Interviewer: The target is a DUF1488 family protein from Gammaproteobacteria: MSVQTQCVMRKYDVVGTMFYAFNNHKHQELFSETISATSHDEAEDHYRELVAEQCEMRSLELDRIELKFVIDLDAAESGESWEKVFGVDEAAH

The starting antibody Fv, numbered sequentially along each chain, is: VH: EVQLVQSGAEVKKPGSSVKVSCKASGGTAKYYFISWVRQAPGQGLEWMGAIFPVVRTANYAQKFQGRVTITADESTSTAYMELSSLRSEDTAVYYCARSDVVHDALEYWGQGTLVTVSS VL: NFMLTQPHSVSESPGKTVTISCTRSSGSIDDYSIQWYQQRPGSAPTTVIYWDSKRASGVPDRFSGSIDSSSNSASLTISGLKTEDEADYYCQSFLINHLNIIFGGGTKLTVL

Co-folded model of the target and the binder:
């Protein structure tokens, strides 16, 4: 029998670069959003949806998104570790 | 246009600590890093670590973990690098440099601070 | 040992072309951008190339950058060499994320 886990909403700043075509020209544009989510992964997913909406509204032909950072603002304010702030695994050598 | 101005040269004894400051002027980007890079006489560039001032998060090269502390004071637009347990091998020019997230490059460099460690 | 390996020195005559290599020993060169810096004696480094091939503001178009995925390397090419190009050149990339910066060992360019 599983127990439903309560998820806490946190604030994330998601920073990335949109690579797109418009009128047969290639462009690069920084796109940053503050997103409420339960995890870094969920914040990234919401961010990608917002990028798609931007491209649809502006008639941009999206090539790709280069994700720079997903920043847990609540973790940063509380002085938590950089692993928790950026959602990265410290185990890499 | 960003300008980085570092504190003056220092002469230190082995076993002591040094704290170098880096004051920024200009710049409006919300997300940027201040890196510290050193260069021993006749040697190459060596990244020591960086701070992300808006969230006060610092990250260090493994070689310097435990000996270096990088901090920032947003009210004075100043970053600091403190290196402890100094040895003669730590004699170098220490640079601060700024990287905007957009370009991936260390676009702006301070003038450098010579730290000499000798008995 | 450097993660990014450069020749220690290169030399060439004025007006000729030189290529400085930067080979990544671990991970793929394609995963993170390559930057190039020029450092003249007694001065701080300055950015020449970022995003593999984009020239920084004020850099002459005789400077160019490129990536060769098959050799897992990047190159800085300087054509029409001038005596003022004599300097140390460093490549730079990232380890696992954009939070960890690595430099090549540097290349001294001599213009004879």
């Amino acid at each position: 029998m599983s127990v439903q886990t309560q998820c806490v909403m946190r604030k994330y700043d998601v920073v990335g670069t949109m690579f797109y075509a418009f009128n047969n020209h290639k462009h690069q544009e920084l796109f940053s959003e503050t997103i409420s989510a339960t995890s870094h992964d969920e914040a990234e997913d919401h961010y990608r949806e917002l990028v798609a909406e931007q491209c649809e509204m502006r008639s941009l032909e999206l090539d790709r998104i280069e994700l720079k950072f997903v920043i847990d603002l609540d973790a940063a304010e509380s002085g938590e570790s950089w692993e928790k702030v950026f959602g990265v695994d410290e185990a890499a050598h | 246009e960003v300008q980085l101005v570092q504190s003056g040269a220092e002469v230190k004894k082995p076993g002591s600590s040094v704290k170098v400051s880096c004051k920024a002027s200009g710049g409006t980007a919300k997300y940027y890093f201040i890196s510290w890079v050193r260069q021993a006489p006749g040697q190459g560039l060596e990244w020591m670590g960086a701070i992300f001032p808006v969230v006060r998060t610092a990250n260090y090269a493994q070689k310097f973990q435990g000996r270096v502390t990088i901090t920032a004071d947003e009210s004075t637009s100043t970053a600091y690098m403190e290196l402890s347990s100094l040895r003669s091998e730590d004699t170098a020019v220490y640079y601060c440099a700024r990287s905007d997230v957009v370009h991936d490059a260390l676009e702006y460099w301070g003038q450098g601070t010579l730290v000499t460690v000798s008995s | 040992n450097f993660m990014l390996t450069q020749p220690h020195s290169v030399s060439e005559s004025p007006g000729k072309t030189v290529t400085i290599s930067c080979t990544r020993s671990s991970g793929s060169i394609d995963d993170y951008s390559i930057q190039w810096y020029q450092q003249r004696p007694g001065s701080a480094p300055t950015t020449v190339i970022y995003w593999d091939s984009k020239r920084a503001s004020g850099v002459p178009d005789r400077f160019s950058g490129s990536i060769d995925s098959s050799s897992n390397s990047a190159s800085l090419t300087i054509s029409g060499l001038k005596t003022e190009d004599e300097a140390d050149y460093y490549c730079q990339s990232f380890l696992i994320n954009h939070l960890n910066i690595i430099f090549g060992g540097g290349t001294k360019l001599t213009v004879l």

Designer: All structures and binding outcomes here are a model's in silico predictions, not measurements.

Interviewer: What does the first trial, heavy V102->L/light L99->M, do?

Designer: It gives a large predicted gain and becomes the parent. Heavy V102 only grazes target L30, whereas the longer leucine rests against target T17, Q28 and L30. Light M99 keeps target F86 but gives up F69 and W82. Leucine's extra reach plausibly helps, though the pose shifts and neither substitution is tested alone.

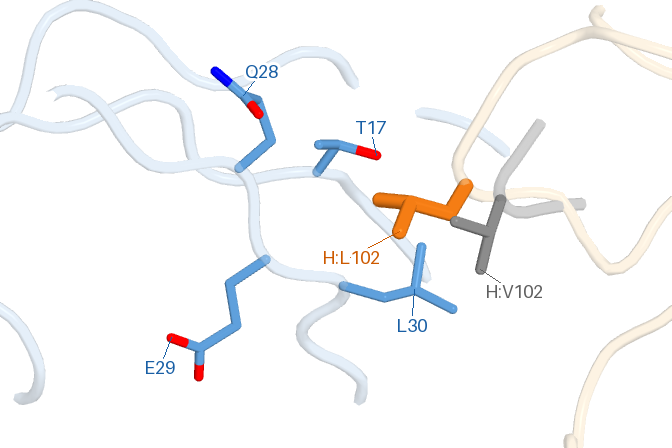
Heavy V102->L beside target T17, Q28 and L30, with the old side chain gray, the new one orange and target residues blue. In every panel, a dashed line is a polar contact in that particular model; the text follows the consensus of the predictions, so the two can differ.

Interviewer: How about heavy F52->G/light H98->A?

Designer: Predicted affinity falls sharply, so the parent stays. Glycine removes the ring that lies against target F69, I71 and F86. Alanine loses the histidine's hydrogen bond to target E66 and its packing with E66, K68 and F69, only brushing target V88 in a different pose. Stripping both side chains probably removes too much support.

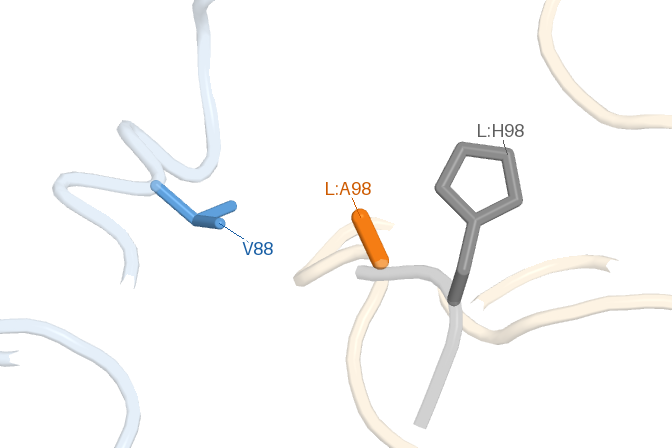
Light H98->A near target V88, with the old binder laid onto the new pose.

Interviewer: And light H98->R/light M99->L?

Designer: Predicted binding is much weaker, and the pose is too uncertain to assign new contacts. In the parent, light H98 hydrogen-bonds to target E66 and light M99 meets target F86. The starting design docks with leucine, so I suspect the arginine, whose positive charge may sit badly beside target K68.

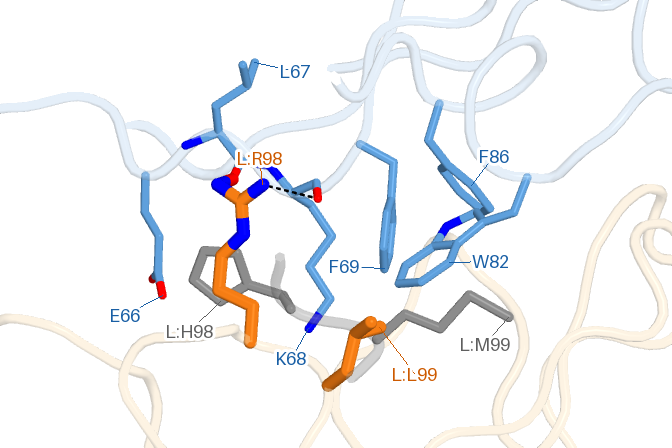
Light H98->R/light M99->L with target E66, K68, F69, W82 and F86.

Interviewer: What happens with heavy Y31->F/heavy D104->L?

Designer: There is a large predicted loss, again without a reliable pose. Phenylalanine lacks the hydroxyl with which heavy Y31 can hydrogen-bond to target D13, and leucine cannot reproduce the salt bridge from heavy D104 to target K68. One or both polar links may help position the antibody.

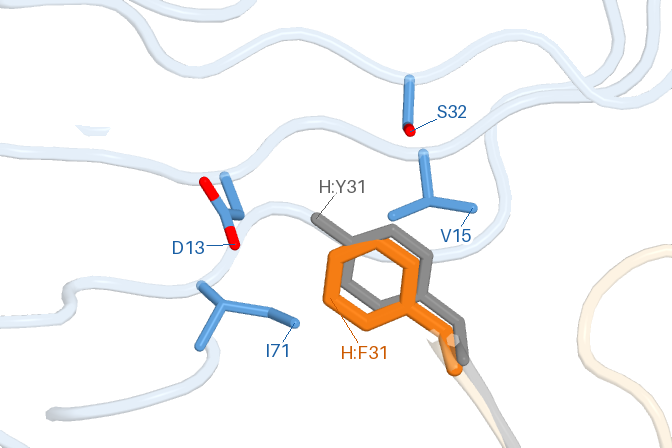
Heavy Y31->F near target D13, V15, S32 and I71, with the variant laid onto the earlier design's pose.

Interviewer: What about heavy N59->S/light W51->E?

Designer: Predicted affinity rises, making this the parent. Serine stays against target W82 and adds a hydrogen bond to it. Light W51 touches target F19 and Q28, while the glutamate finds no lasting partner, so that ring seems dispensable. The smaller serine may fit better, but the credit cannot be divided.

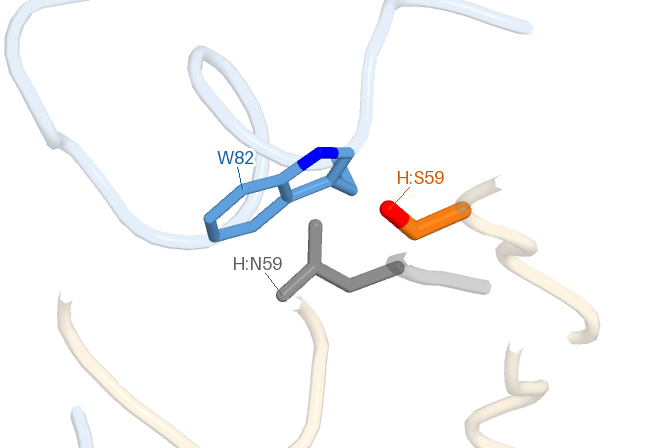
Heavy N59->S beside target W82.

Interviewer: How does heavy F52->L/heavy S59->N compare?

Designer: It is predicted to weaken binding. Leucine keeps only F86 of the phenylalanine's target contacts, dropping F69 and I71. Asparagine still touches target W82, but without the hydrogen bond. Either substitution could be responsible, and the parent stays.

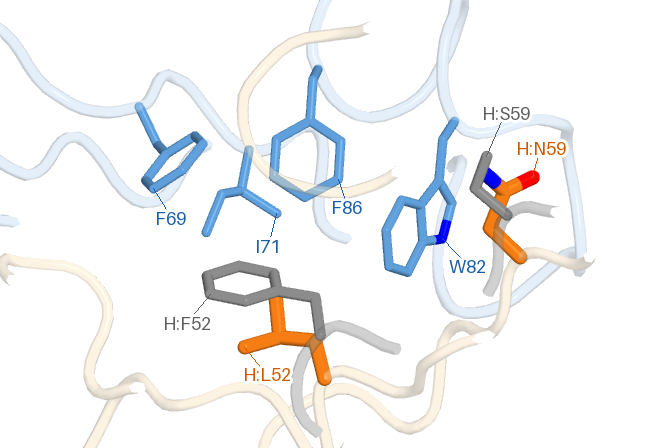
Heavy F52->L/heavy S59->N with target F69, I71, W82 and F86.

Interviewer: And heavy F52->L/heavy S99->D?

Designer: Predicted binding is stronger, and both substitutions carry forward. Here leucine holds target I71 and F86, while heavy F33 picks up target F69. Neither residue at heavy 99 makes steady target contact, but target K68 gains a hydrogen bond from the heavy V101 backbone and a salt bridge from heavy D104. Aspartate may therefore act indirectly, by shaping CDR-H3. The hydrogen bond from heavy S59 disappears, so it looks inessential.

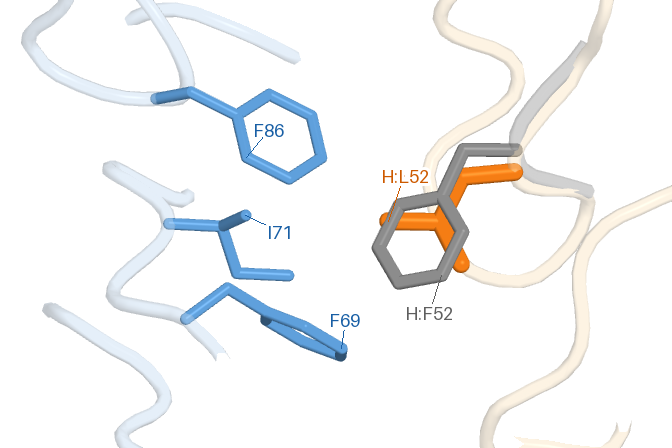
Heavy F52->L beside target F69, I71 and F86.

Interviewer: What comes of heavy V55->W/light I96->H?

Designer: Predicted affinity is lower than the new parent's. Tryptophan keeps target A76 and trades I71 for L73 and E77, and heavy L52 also loses target I71. Histidine retains target W82 and V88 but not H93. The bulky tryptophan may disturb the hydrophobic fit, or histidine may replace isoleucine poorly.

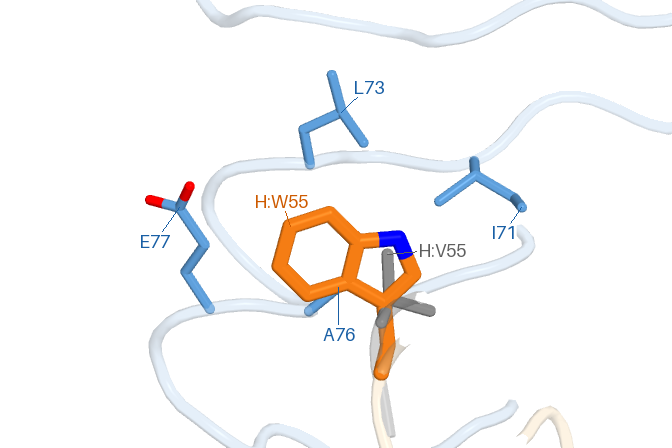
Heavy V55->W among target I71, L73, A76 and E77.

Interviewer: What about light I96->H/light M99->W?

Designer: That is a predicted loss. Histidine holds none of the isoleucine's contacts with target W82, V88 and H93. Tryptophan meets target W82 and F86, as methionine does, while light N100 loses target W82. The larger ring may crowd CDR-L3 without reaching anything new.

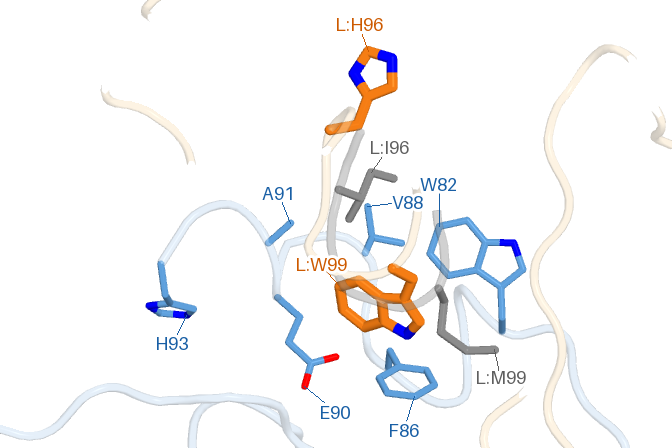
Light I96->H/light M99->W with target W82, F86, V88 and H93.

Interviewer: How does heavy A58->F/light N100->L fare?

Designer: Predicted affinity is about the same, so the parent stands. Heavy 58 only skims target W82 with either side chain. Light L100 keeps target W82 and adds H93, but light I96 loses target W82, so the contacts may simply be redistributed.

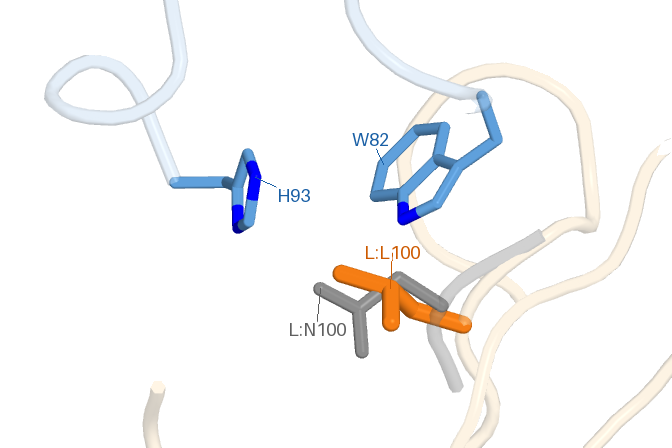
Light N100->L beside target W82 and H93.

Interviewer: And heavy S59->N/heavy V101->I?

Designer: Predicted affinity falls. Isoleucine preserves the backbone hydrogen bond to target K68 and the contact with F69, while its other packing moves from target K68 to L30. Asparagine gains a hydrogen bond to target W82, but light N100 loses its contact there. An added hydrogen bond does not guarantee a predicted gain.

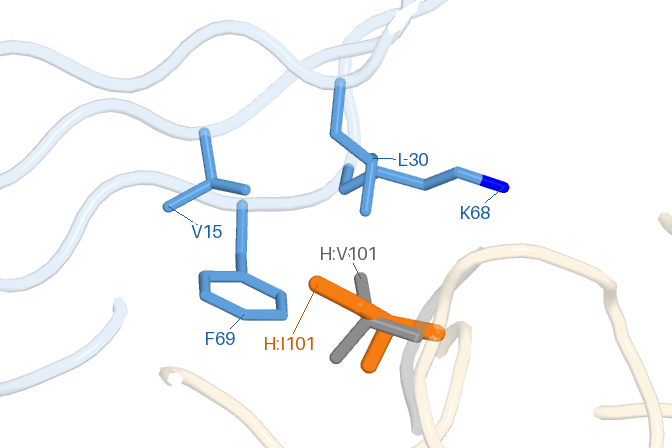
Heavy V101->I among target V15, L30, K68 and F69.

Interviewer: What does heavy L102->K/light S53->D do?

Designer: It leaves predicted binding essentially unchanged and is not kept. Leucine sits against target L30, whereas lysine only brushes target Q28, L30 and K68. Light 53 has no steady partner before or after. This cautions against giving leucine all the credit for the first trial.

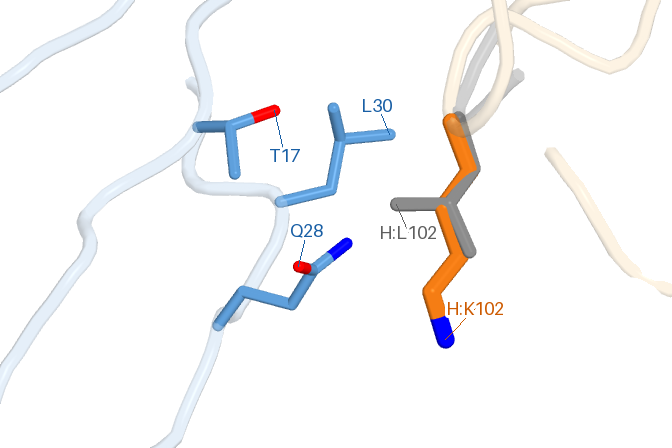
Heavy L102->K near target T17, Q28 and L30.

Interviewer: How about heavy L52->F/light L95->D?

Designer: Predicted affinity is far lower. Phenylalanine keeps target I71 and F86 and adds W82, and light 95 has no stable target contact either way. However, light I96 loses target W82 and V88, and light N100 loses target W82. Since earlier parents carry heavy F52, I suspect the aspartate unsettles CDR-L3, though the pair does not isolate it.

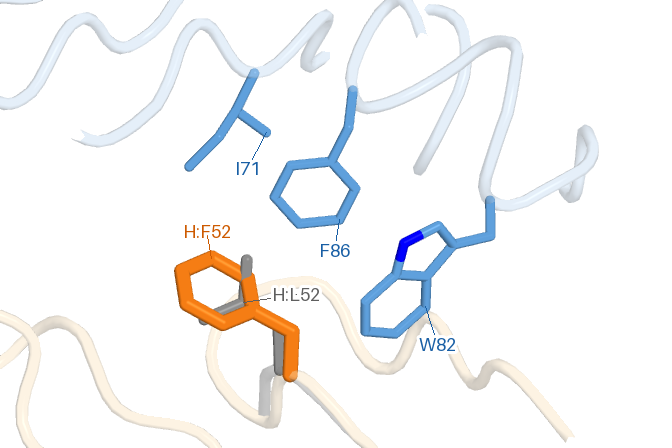
Heavy L52->F beside target I71, W82 and F86.

Interviewer: What happens with heavy T57->V/light I96->S?

Designer: Predicted affinity holds roughly level, and the parent remains. Valine keeps threonine's contacts with target W82 and V85 and adds A76. Serine loses target V88 and H93 and scarcely reaches W82. Better hydrophobic packing at one position may offset poorer packing at the other.

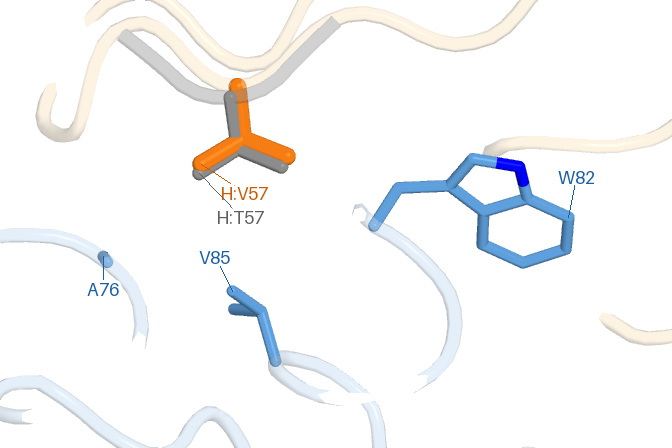
Heavy T57->V with target A76, W82 and V85.

Interviewer: And heavy A58->W/light N100->I?

Designer: There is no clear predicted gain or loss, so neither is kept. Even tryptophan at heavy 58 hardly meets target W82, and isoleucine touches that residue as asparagine does. Elsewhere, light N97 gains target F69 and F86 while heavy T57 loses target W82 and V85, perhaps an even exchange.

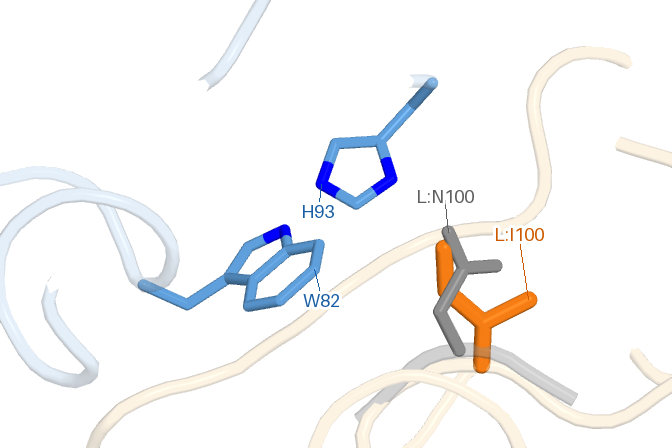
Light N100->I near target W82 and H93.

Interviewer: What about heavy S59->N/heavy L102->E?

Designer: The pair is predicted to weaken binding. Glutamate replaces leucine's packing against target L30 with glancing contacts to L30 and K68. Asparagine again hydrogen-bonds to target W82 while light N100 loses it. All three trials restoring heavy N59 give predicted losses, which suggests serine suits that position better.

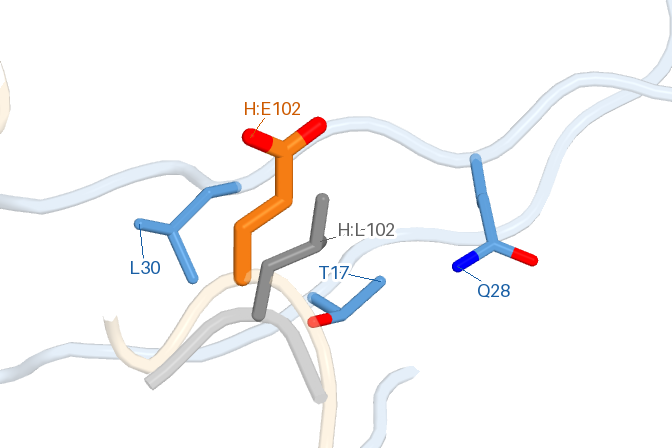
Heavy L102->E near target T17, Q28 and L30.

Interviewer: Which design is best overall?

Designer: The parent from the seventh trial, whose predicted binding is far stronger than the start's, with a confidently modelled interface. It carries heavy F52->L/N59->S/S99->D/V102->L and light W51->E/L99->M: VH: EVQLVQSGAEVKKPGSSVKVSCKASGGTAKYYFISWVRQAPGQGLEWMGAILPVVRTASYAQKFQGRVTITADESTSTAYMELSSLRSEDTAVYYCARDDVLHDALEYWGQGTLVTVSS VL: NFMLTQPHSVSESPGKTVTISCTRSSGSIDDYSIQWYQQRPGSAPTTVIYEDSKRASGVPDRFSGSIDSSSNSASLTISGLKTEDEADYYCQSFLINHMNIIFGGGTKLTVL

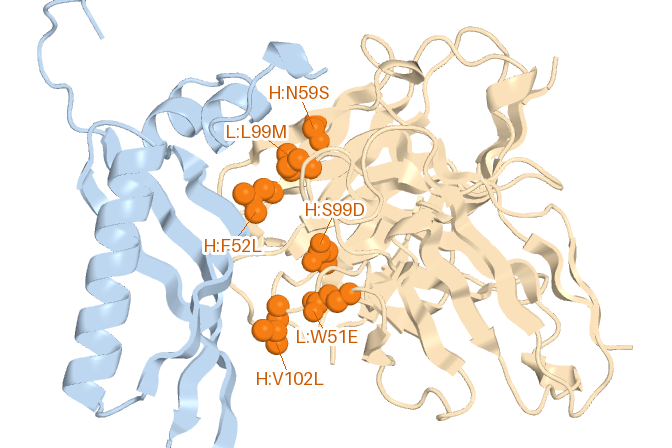
The whole final complex, with the target pale blue, the binder pale orange and side chains that differ from the start as orange spheres.

Interviewer: What does this target want from a binder?

Designer: The predictions favor covering its hydrophobic F69, I71, W82 and F86 with an aromatic at heavy 33 and moderately sized nonpolar side chains at heavy 52 and 55 and light 96 and 99. Small heavy T57 and S59 sit beside target W82, and heavy L102 reaches target L30. The predictions also favor keeping the polar links from heavy Y31 to target D13, and from heavy D104 and the heavy V101 backbone to target K68. Heavy D99 and light H98 look worth retaining, although neither is a main contact in the best design.

Because substitutions come in pairs, the warnings are inferences. The predictions disfavor glycine at heavy 52, asparagine at heavy 59, tryptophan at heavy 55 or light 99, histidine at light 96 and aspartate at light 95.